# Side-chain replacements in a minibinder against a PPOX class oxidoreductase

The target is a PPOX class F420-dependent oxidoreductase, and the sequence shown may be a single domain of it. Its binding site combines helices bearing leucine, methionine and basic side chains with strands and loops that offer aromatic, aliphatic and charged groups.

Target sequence: MELSRDALAQFLNQKYINLETYKKSGQAVHTPVWFVQDNGVIYVRTDKNSGKVKRVRNNPHVRTMPCDLRGRPKGEWINGTIQIAKDYESQQANQLLNQKYGLRGKMLGIMYKLRKIEFVVLSIHFSADETSRR

Starting binder, 89 residues: SEEDDERDDRILEEALRDLGAPEILRDRELYRRVRRFNRAYVRLYRRAAGRVGGSEEEVLDFVVSLAQMLVEIYESGGREALLRFVRRP

Structure prediction before any mutation:
Amino acid sequence: MELSRDALAQFLNQKYINLETYKKSGQAVHTPVWFVQDNGVIYVRTDKNSGKVKRVRNNPHVRTMPCDLRGRPKGEWINGTIQIAKDYESQQANQLLNQKYGLRGKMLGIMYKLRKIEFVVLSIHFSADETSRR
Amino acid sequence: SEEDDERDDRILEEALRDLGAPEILRDRELYRRVRRFNRAYVRLYRRAAGRVGGSEEEVLDFVVSLAQMLVEIYESGGREALLRFVRRP
């Protein structure tokens, strides 16, 4: 993963990323989200029935960059390919997310569970060409 | 406290606008229920955070994180889904 290191370095010490997904029309939708990075992969936890999940099933190409809590840029967009994470990846991502976001993550997770919202973990993968070219 | 609630409301309102869901604010009935839900959970979080020495900045981050969850529910299931979600604080 050394070829993508500089492009992914911008995600260090960041609380949020802005995730750009696309409607069938091609219209971009921006969604600031919590995330973790592990071994060059970015993981995001979201509602299985959310609009972003529907959009990425139709078009798995995305862009992402670090942002503040209001979605304002803290870096540069990079292109990625997103997919629904496998079960074992989801377990690891959930542990990392809970560690990173602490009490906030536990309380939000409990609220989702009590309201019977199903989570899915999405994994964002980056090619060496895309990360090196920005 | 009432001061905390008013500050938390303003942060919620700003977050809903910044996250691209101002229509929640324009729907007075929906927003009143969302605000009640938000206040209840932020108060609970503030108590839990106080027990472990948490800061007010962490409470701010929680308010924004909760707003993001509410927006995602609204995006996926609309007004009805969000009303169901916030029915019980």

All structures and binding outcomes here are predictions, with no experimental measurements behind them. Each mutant is made from, and compared with, the best design so far, called the template. Replacements always refer to the binder.

## Ala48Trp/Pro89Glu

Does Ala48Trp/Pro89Glu hurt binding?

Result: No, predicted binding is essentially unchanged. In helix 3, Ala48 only grazes target Leu103, whereas tryptophan rests against both Leu103 and Met107. The terminal glutamate gives up proline's faint contact with target Arg115, and binder Gln68 loses a hydrogen bond to the target backbone. Gains and losses may cancel, and the starting design remains the template.

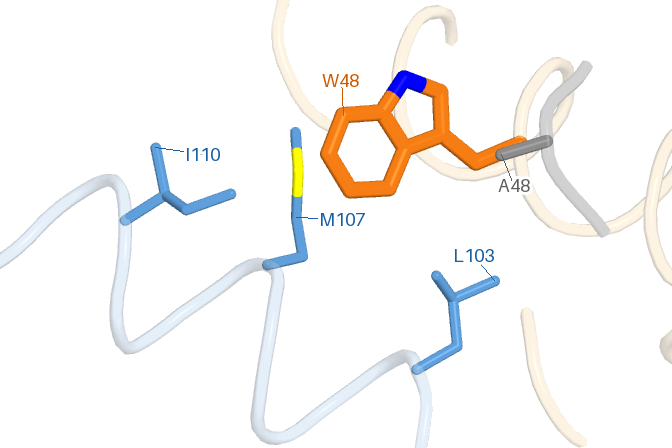
Ala48Trp beside target Leu103, Met107 and Ile110, with the old side chain gray, the new one orange and target residues blue. Throughout, dashed lines are the polar contacts of just the one model drawn; the text goes by what most predictions agree on, which may be fewer bonds.

## Tyr45Phe

Suppose Tyr45Phe is introduced. What happens to binding?

Result: Little change is predicted. Either ring at this helix 3 position lies against target Leu103, Arg104 and Met107, suggesting that the hydroxyl contributes little. The template keeps tyrosine.

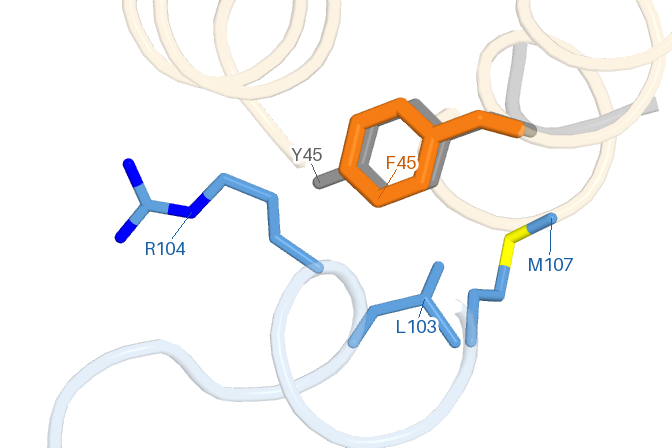
Tyr45Phe with target Leu103, Arg104 and Met107.

## Glu72Leu

You need a binder at least as good as the template. Does Glu72Leu clear that bar?

Result: No, it is predicted to fall short. Glu72, in helix 4, hydrogen-bonds to target Thr46 and forms a salt bridge with target Lys52. Leucine can do neither, a plausible cause, although the mutant cannot be placed reliably on the target. Glu72 stays.

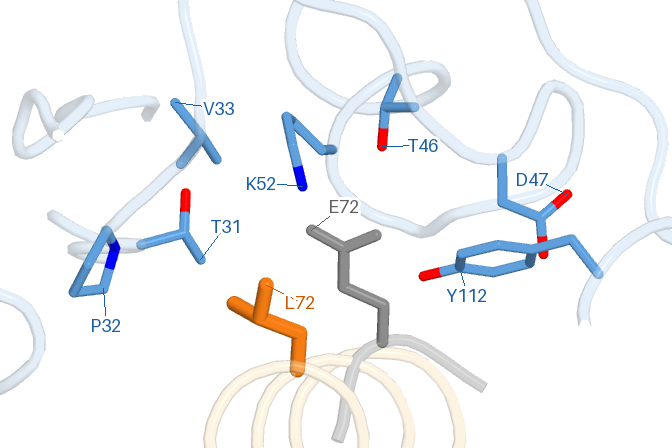
Glu72Leu near target Thr46, Asp47 and Lys52.

## Met69Lys

Would Met69Lys tighten or loosen the grip on the target?

Result: Tighten it greatly, according to the prediction. Methionine in helix 4 nestles among target Leu108, Met111 and Tyr112. Lysine keeps the Tyr112 contact and adds a salt bridge to target Asp47, so its hydrocarbon stem and charged tip appear to suit this mixed surface.

Elsewhere, binder Phe37 gains contact with target Arg115 and binder Leu60 with target Leu69, while binder Glu72 loses its bond to target Thr46. This mutant becomes the template.

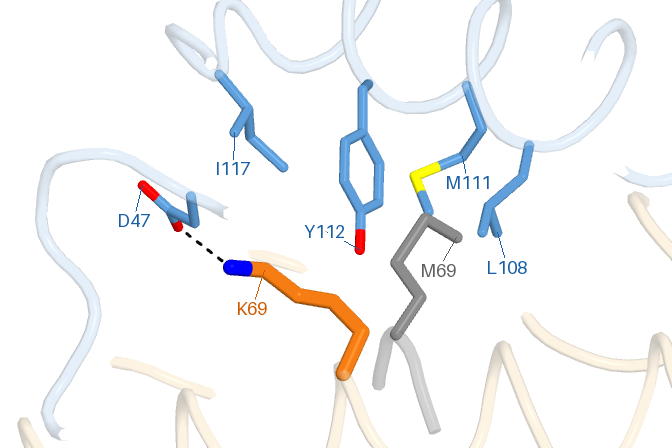
Met69Lys among target Asp47, Leu108, Met111 and Tyr112.

## Phe37Gln

How does predicted affinity change with Phe37Gln?

Result: Predicted affinity falls. The helix 3 phenylalanine leans on target Met111 and Arg115, while glutamine offers only a hydrogen bond to Arg115. That bond and some new packing elsewhere apparently cannot replace the ring's broad nonpolar surface. Phe37 stays.

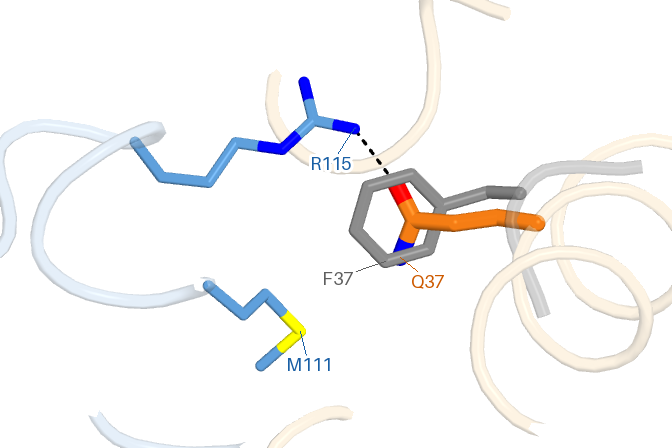
Phe37Gln beside target Met111 and Arg115.

## Tyr41Trp

True or false: Tyr41Trp changes the template's binding very little?

Result: False; predicted binding improves. From helix 3, tyrosine reaches only target Met111, but tryptophan spans Met107, Ile110, Met111 and Leu114. The larger ring probably buries more of this hydrophobic helix face, outweighing the lost contact between binder Phe37 and target Arg115. Trp41 joins Lys69 in the template.

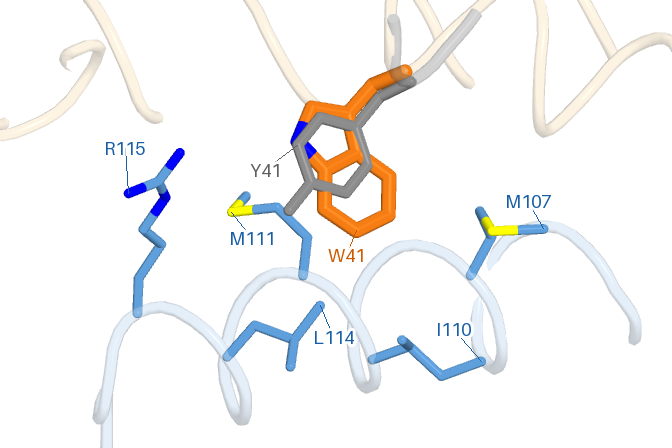
Tyr41Trp with target Met107, Ile110, Met111 and Leu114.

## Glu57Gln/Gln68Phe

Does Glu57Gln/Gln68Phe hurt binding?

Result: Yes, it hurts predicted binding badly. Both positions lie in helix 4. Gln57 forfeits the salt bridge to target Lys15. Phe68 touches target Pro32, Val33 and Leu69 but cannot keep glutamine's hydrogen bond to the Pro32 backbone. The lost polar interactions may be responsible, though neither replacement can be singled out. Neither is kept.

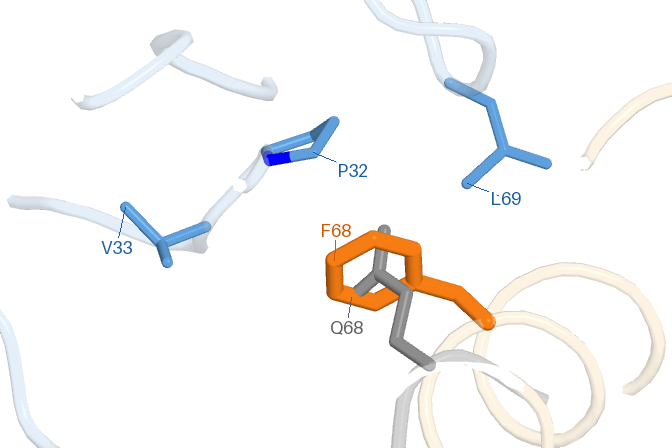
Gln68Phe beside target Pro32, Val33 and Leu69.

## Trp41Tyr/Asp61Gln

Suppose the binder receives Trp41Tyr/Asp61Gln. What happens to binding?

Result: It is expected to weaken sharply. Tyr41 touches only target Met111, undoing the earlier gain. In helix 4, Asp61 forms salt bridges with target Lys15 and Arg104 and hydrogen-bonds to target Tyr16; neutral glutamine engages only Arg104, through packing and a hydrogen bond. Both replacements probably contribute, and the template stands.

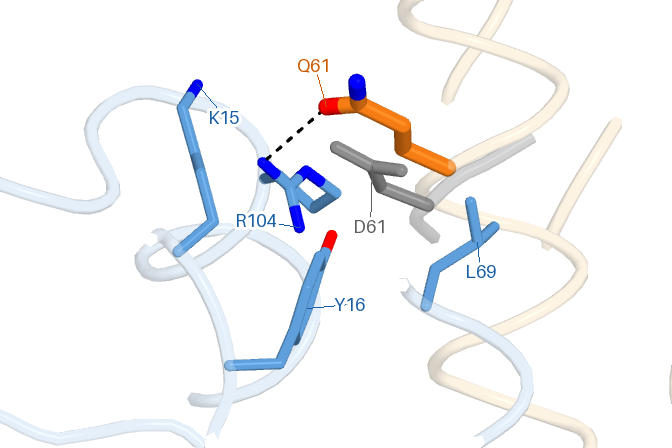
Asp61Gln near target Lys15, Tyr16 and Arg104.

## Ala49Ile/Leu60Trp

Is Ala49Ile/Leu60Trp at least as good as the template?

Result: No, its predicted binding falls short. Ile49 in helix 3 meets target Leu103 more fully than alanine does, but binder Ala48 loses touch with that residue. In helix 4, Leu60 sits against target Leu69, whereas tryptophan finds no lasting partner. The bulky ring may fit poorly, but the paired change leaves the cause open. Both are dropped.

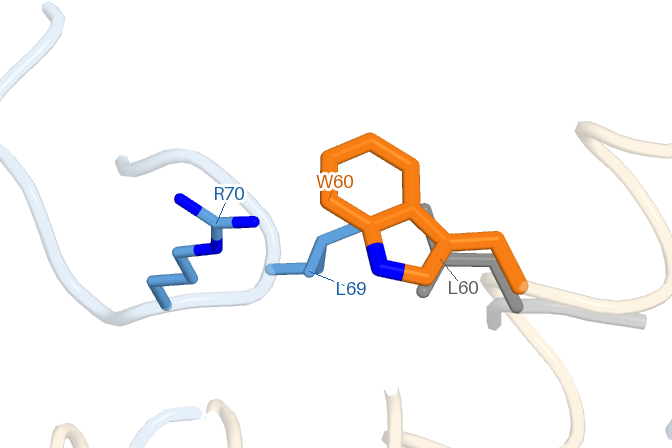
Leu60Trp with target Leu69 and Arg70.

## Asp18Asn

Would Asp18Asn tighten or loosen the grip?

Result: Likely neither, by the prediction. In helix 1, a salt bridge to target Arg70 becomes a hydrogen bond, which seems an adequate substitute here. The template keeps Asp18.

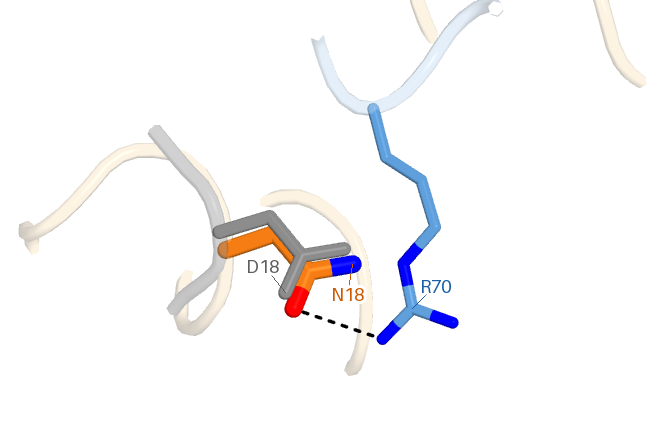
Asp18Asn beside target Arg70.

## Asp61Met

What does Asp61Met do to predicted affinity?

Result: Predicted affinity falls steeply. Methionine lies against target Lys15 and Arg104 but supplies neither aspartate's salt bridges to them nor its hydrogen bond to target Tyr16. Nonpolar contact seems a poor exchange between these positive charges, and the template is unchanged.

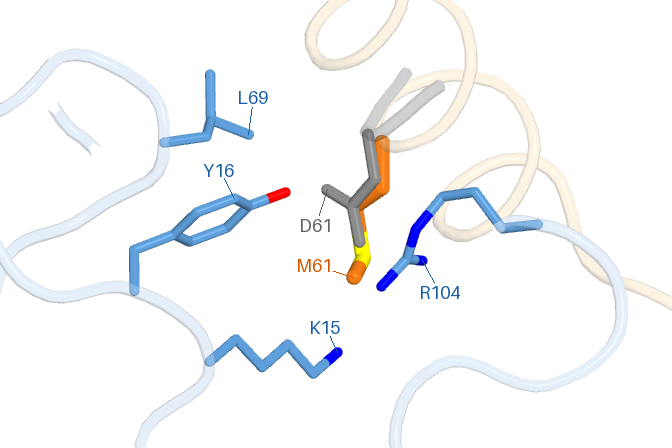
Asp61Met among target Lys15, Tyr16 and Arg104.

## Glu58Leu/Asp61Tyr

True or false: Glu58Leu/Asp61Tyr makes very little difference to binding?

Result: False; computed binding deteriorates severely. In the template, both of these helix 4 acids contact target Arg104. Removing their charge is a plausible cause, but the mutant has no dependable modelled position, so its contacts cannot be read. It is set aside.

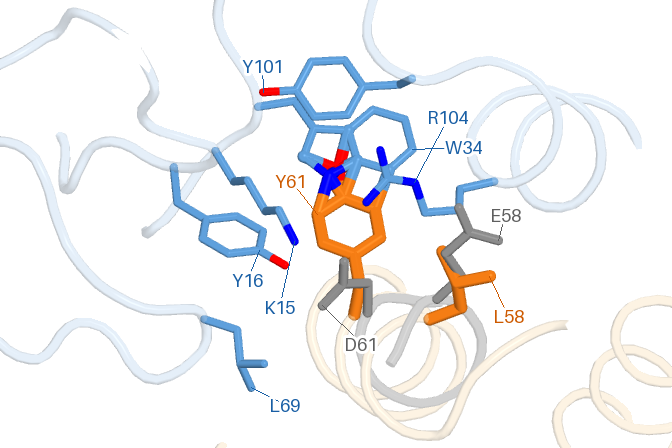
Glu58Leu/Asp61Tyr near target Lys15, Tyr16, Trp34 and Arg104.

## Asp61Trp

Does Asp61Trp hurt binding?

Result: Yes, the predicted loss is large. Tryptophan spreads across target Lys15, Tyr16, Trp34, Leu69 and Arg104, yet makes none of aspartate's salt bridges or hydrogen bonds. Matching the chemistry of this spot evidently matters more than filling it. Asp61 stays.

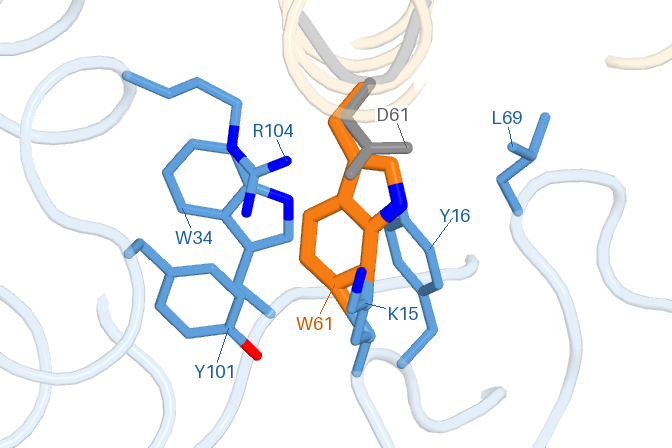
Asp61Trp with target Lys15, Tyr16, Trp34, Leu69 and Arg104.

## Phe62Met

Suppose Phe62Met is introduced. How does binding respond?

Result: It is predicted to weaken. From helix 4, phenylalanine covers target Met107 and Leu108, while methionine reaches only Met107. The slimmer, more flexible side chain probably shields this nonpolar patch less well. Phe62 is retained.

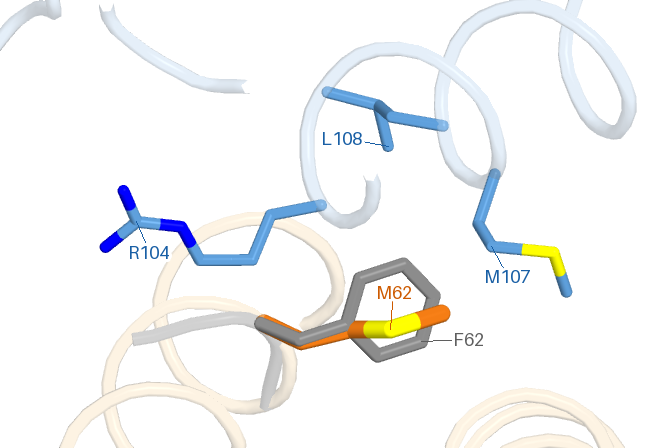
Phe62Met beside target Arg104, Met107 and Leu108.

## Ala48Gln/Gln68Arg

You need to match the template or beat it. Does Ala48Gln/Gln68Arg clear that bar?

Result: Yes, it is predicted to surpass it. Gln48 touches target Leu103, as alanine does in the template. Arg68 trades glutamine's hydrogen bond to the backbone of target Pro32 for one to the backbone of target Leu69, while lying along Pro32. Binder Phe37 also regains contact with target Arg115. Arginine's reach may help, but the gain belongs to the pair, and both enter the template.

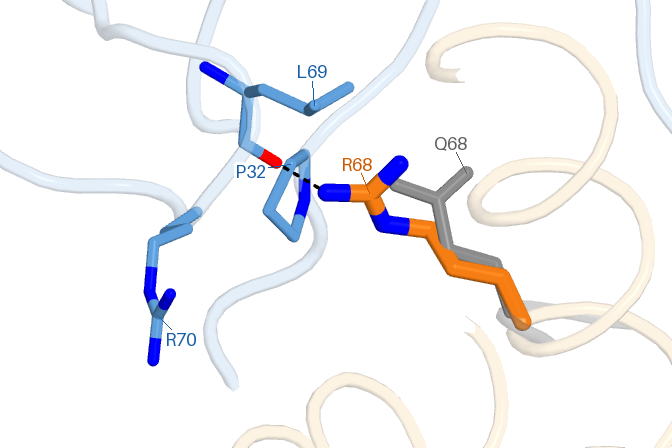
Gln68Arg with target Pro32, Leu69 and Arg70.

## Arg68Val

Would Arg68Val tighten or loosen the grip?

Result: Loosen it, as modelled. Valine merely brushes target Thr31 and Pro32, giving up arginine's fuller Pro32 contact and its hydrogen bond to the backbone of target Leu69. Binder Asp61 also loses its hold on target Trp34, though it gains a salt bridge to target Lys15. Position 68 seems to prefer a long hydrogen-bond donor, and Arg68 stays.

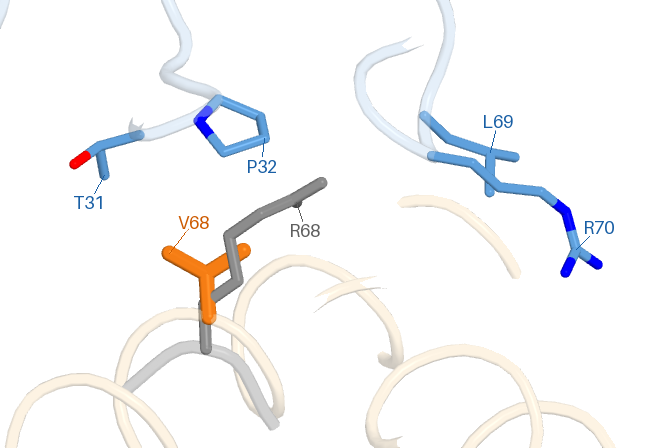
Arg68Val near target Thr31, Pro32 and Leu69.

## Asp61Asn

How does predicted affinity respond to Asp61Asn?

Result: Predicted affinity drops sharply. In this template, Asp61 hydrogen-bonds to target Tyr16 and Trp34 and forms a salt bridge with target Arg104. The mutant yields no trustworthy arrangement on the target to compare. Because asparagine is nearly the same size but neutral, charge is the likeliest explanation, consistent with every other replacement tried here. Asp61 is kept.

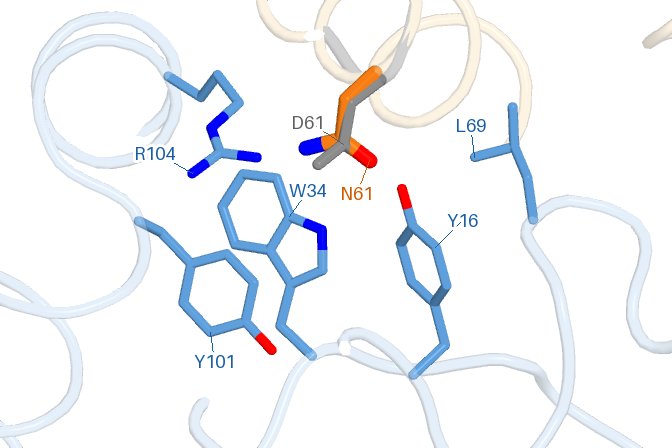
Asp61Asn, overlaid on the template's pose, with target Tyr16, Trp34 and Arg104.

## The resulting design

The best design overall carries Tyr41Trp/Ala48Gln/Gln68Arg/Met69Lys. It is predicted to bind far better than the start, and its interface is modelled with confidence.

Final sequence: SEEDDERDDRILEEALRDLGAPEILRDRELYRRVRRFNRAWVRLYRRQAGRVGGSEEEVLDFVVSLARKLVEIYESGGREALLRFVRRP

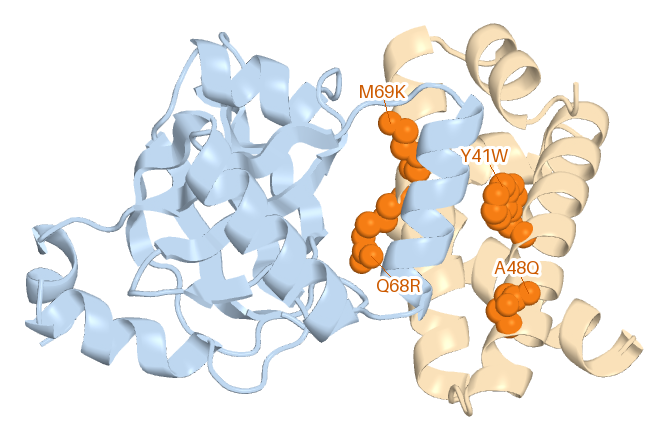
The whole final complex, with the target pale blue, the binder pale orange and side chains that differ from the start as orange spheres.

## What this target wants from a binder

Along binder helix 4, the predictions favor complementary charges and hydrogen bonds. Foremost are aspartate at 61, facing target Arg104, Tyr16 and Trp34, and lysine at 69, facing target Asp47. They also favor glutamate at 72 for target Lys52, and a long donor such as arginine at 68 to reach the target backbone.

Against the target's hydrophobic stretch from Met107 to Leu114, they favor aromatic rings: binder Trp41, Phe37 and Phe62. There is more latitude at binder position 45, which accepts tyrosine or phenylalanine, and at 18, which accepts aspartate or asparagine. Position 48 also appears tolerant, though it is only varied in pairs.

The predictions argue most strongly against removing the charge at binder position 61, even for a residue that touches more of the target. They also disfavor nonpolar side chains at 68 and 72, giving up the rings at 37 and 62, and, less certainly, a bulky ring at 60.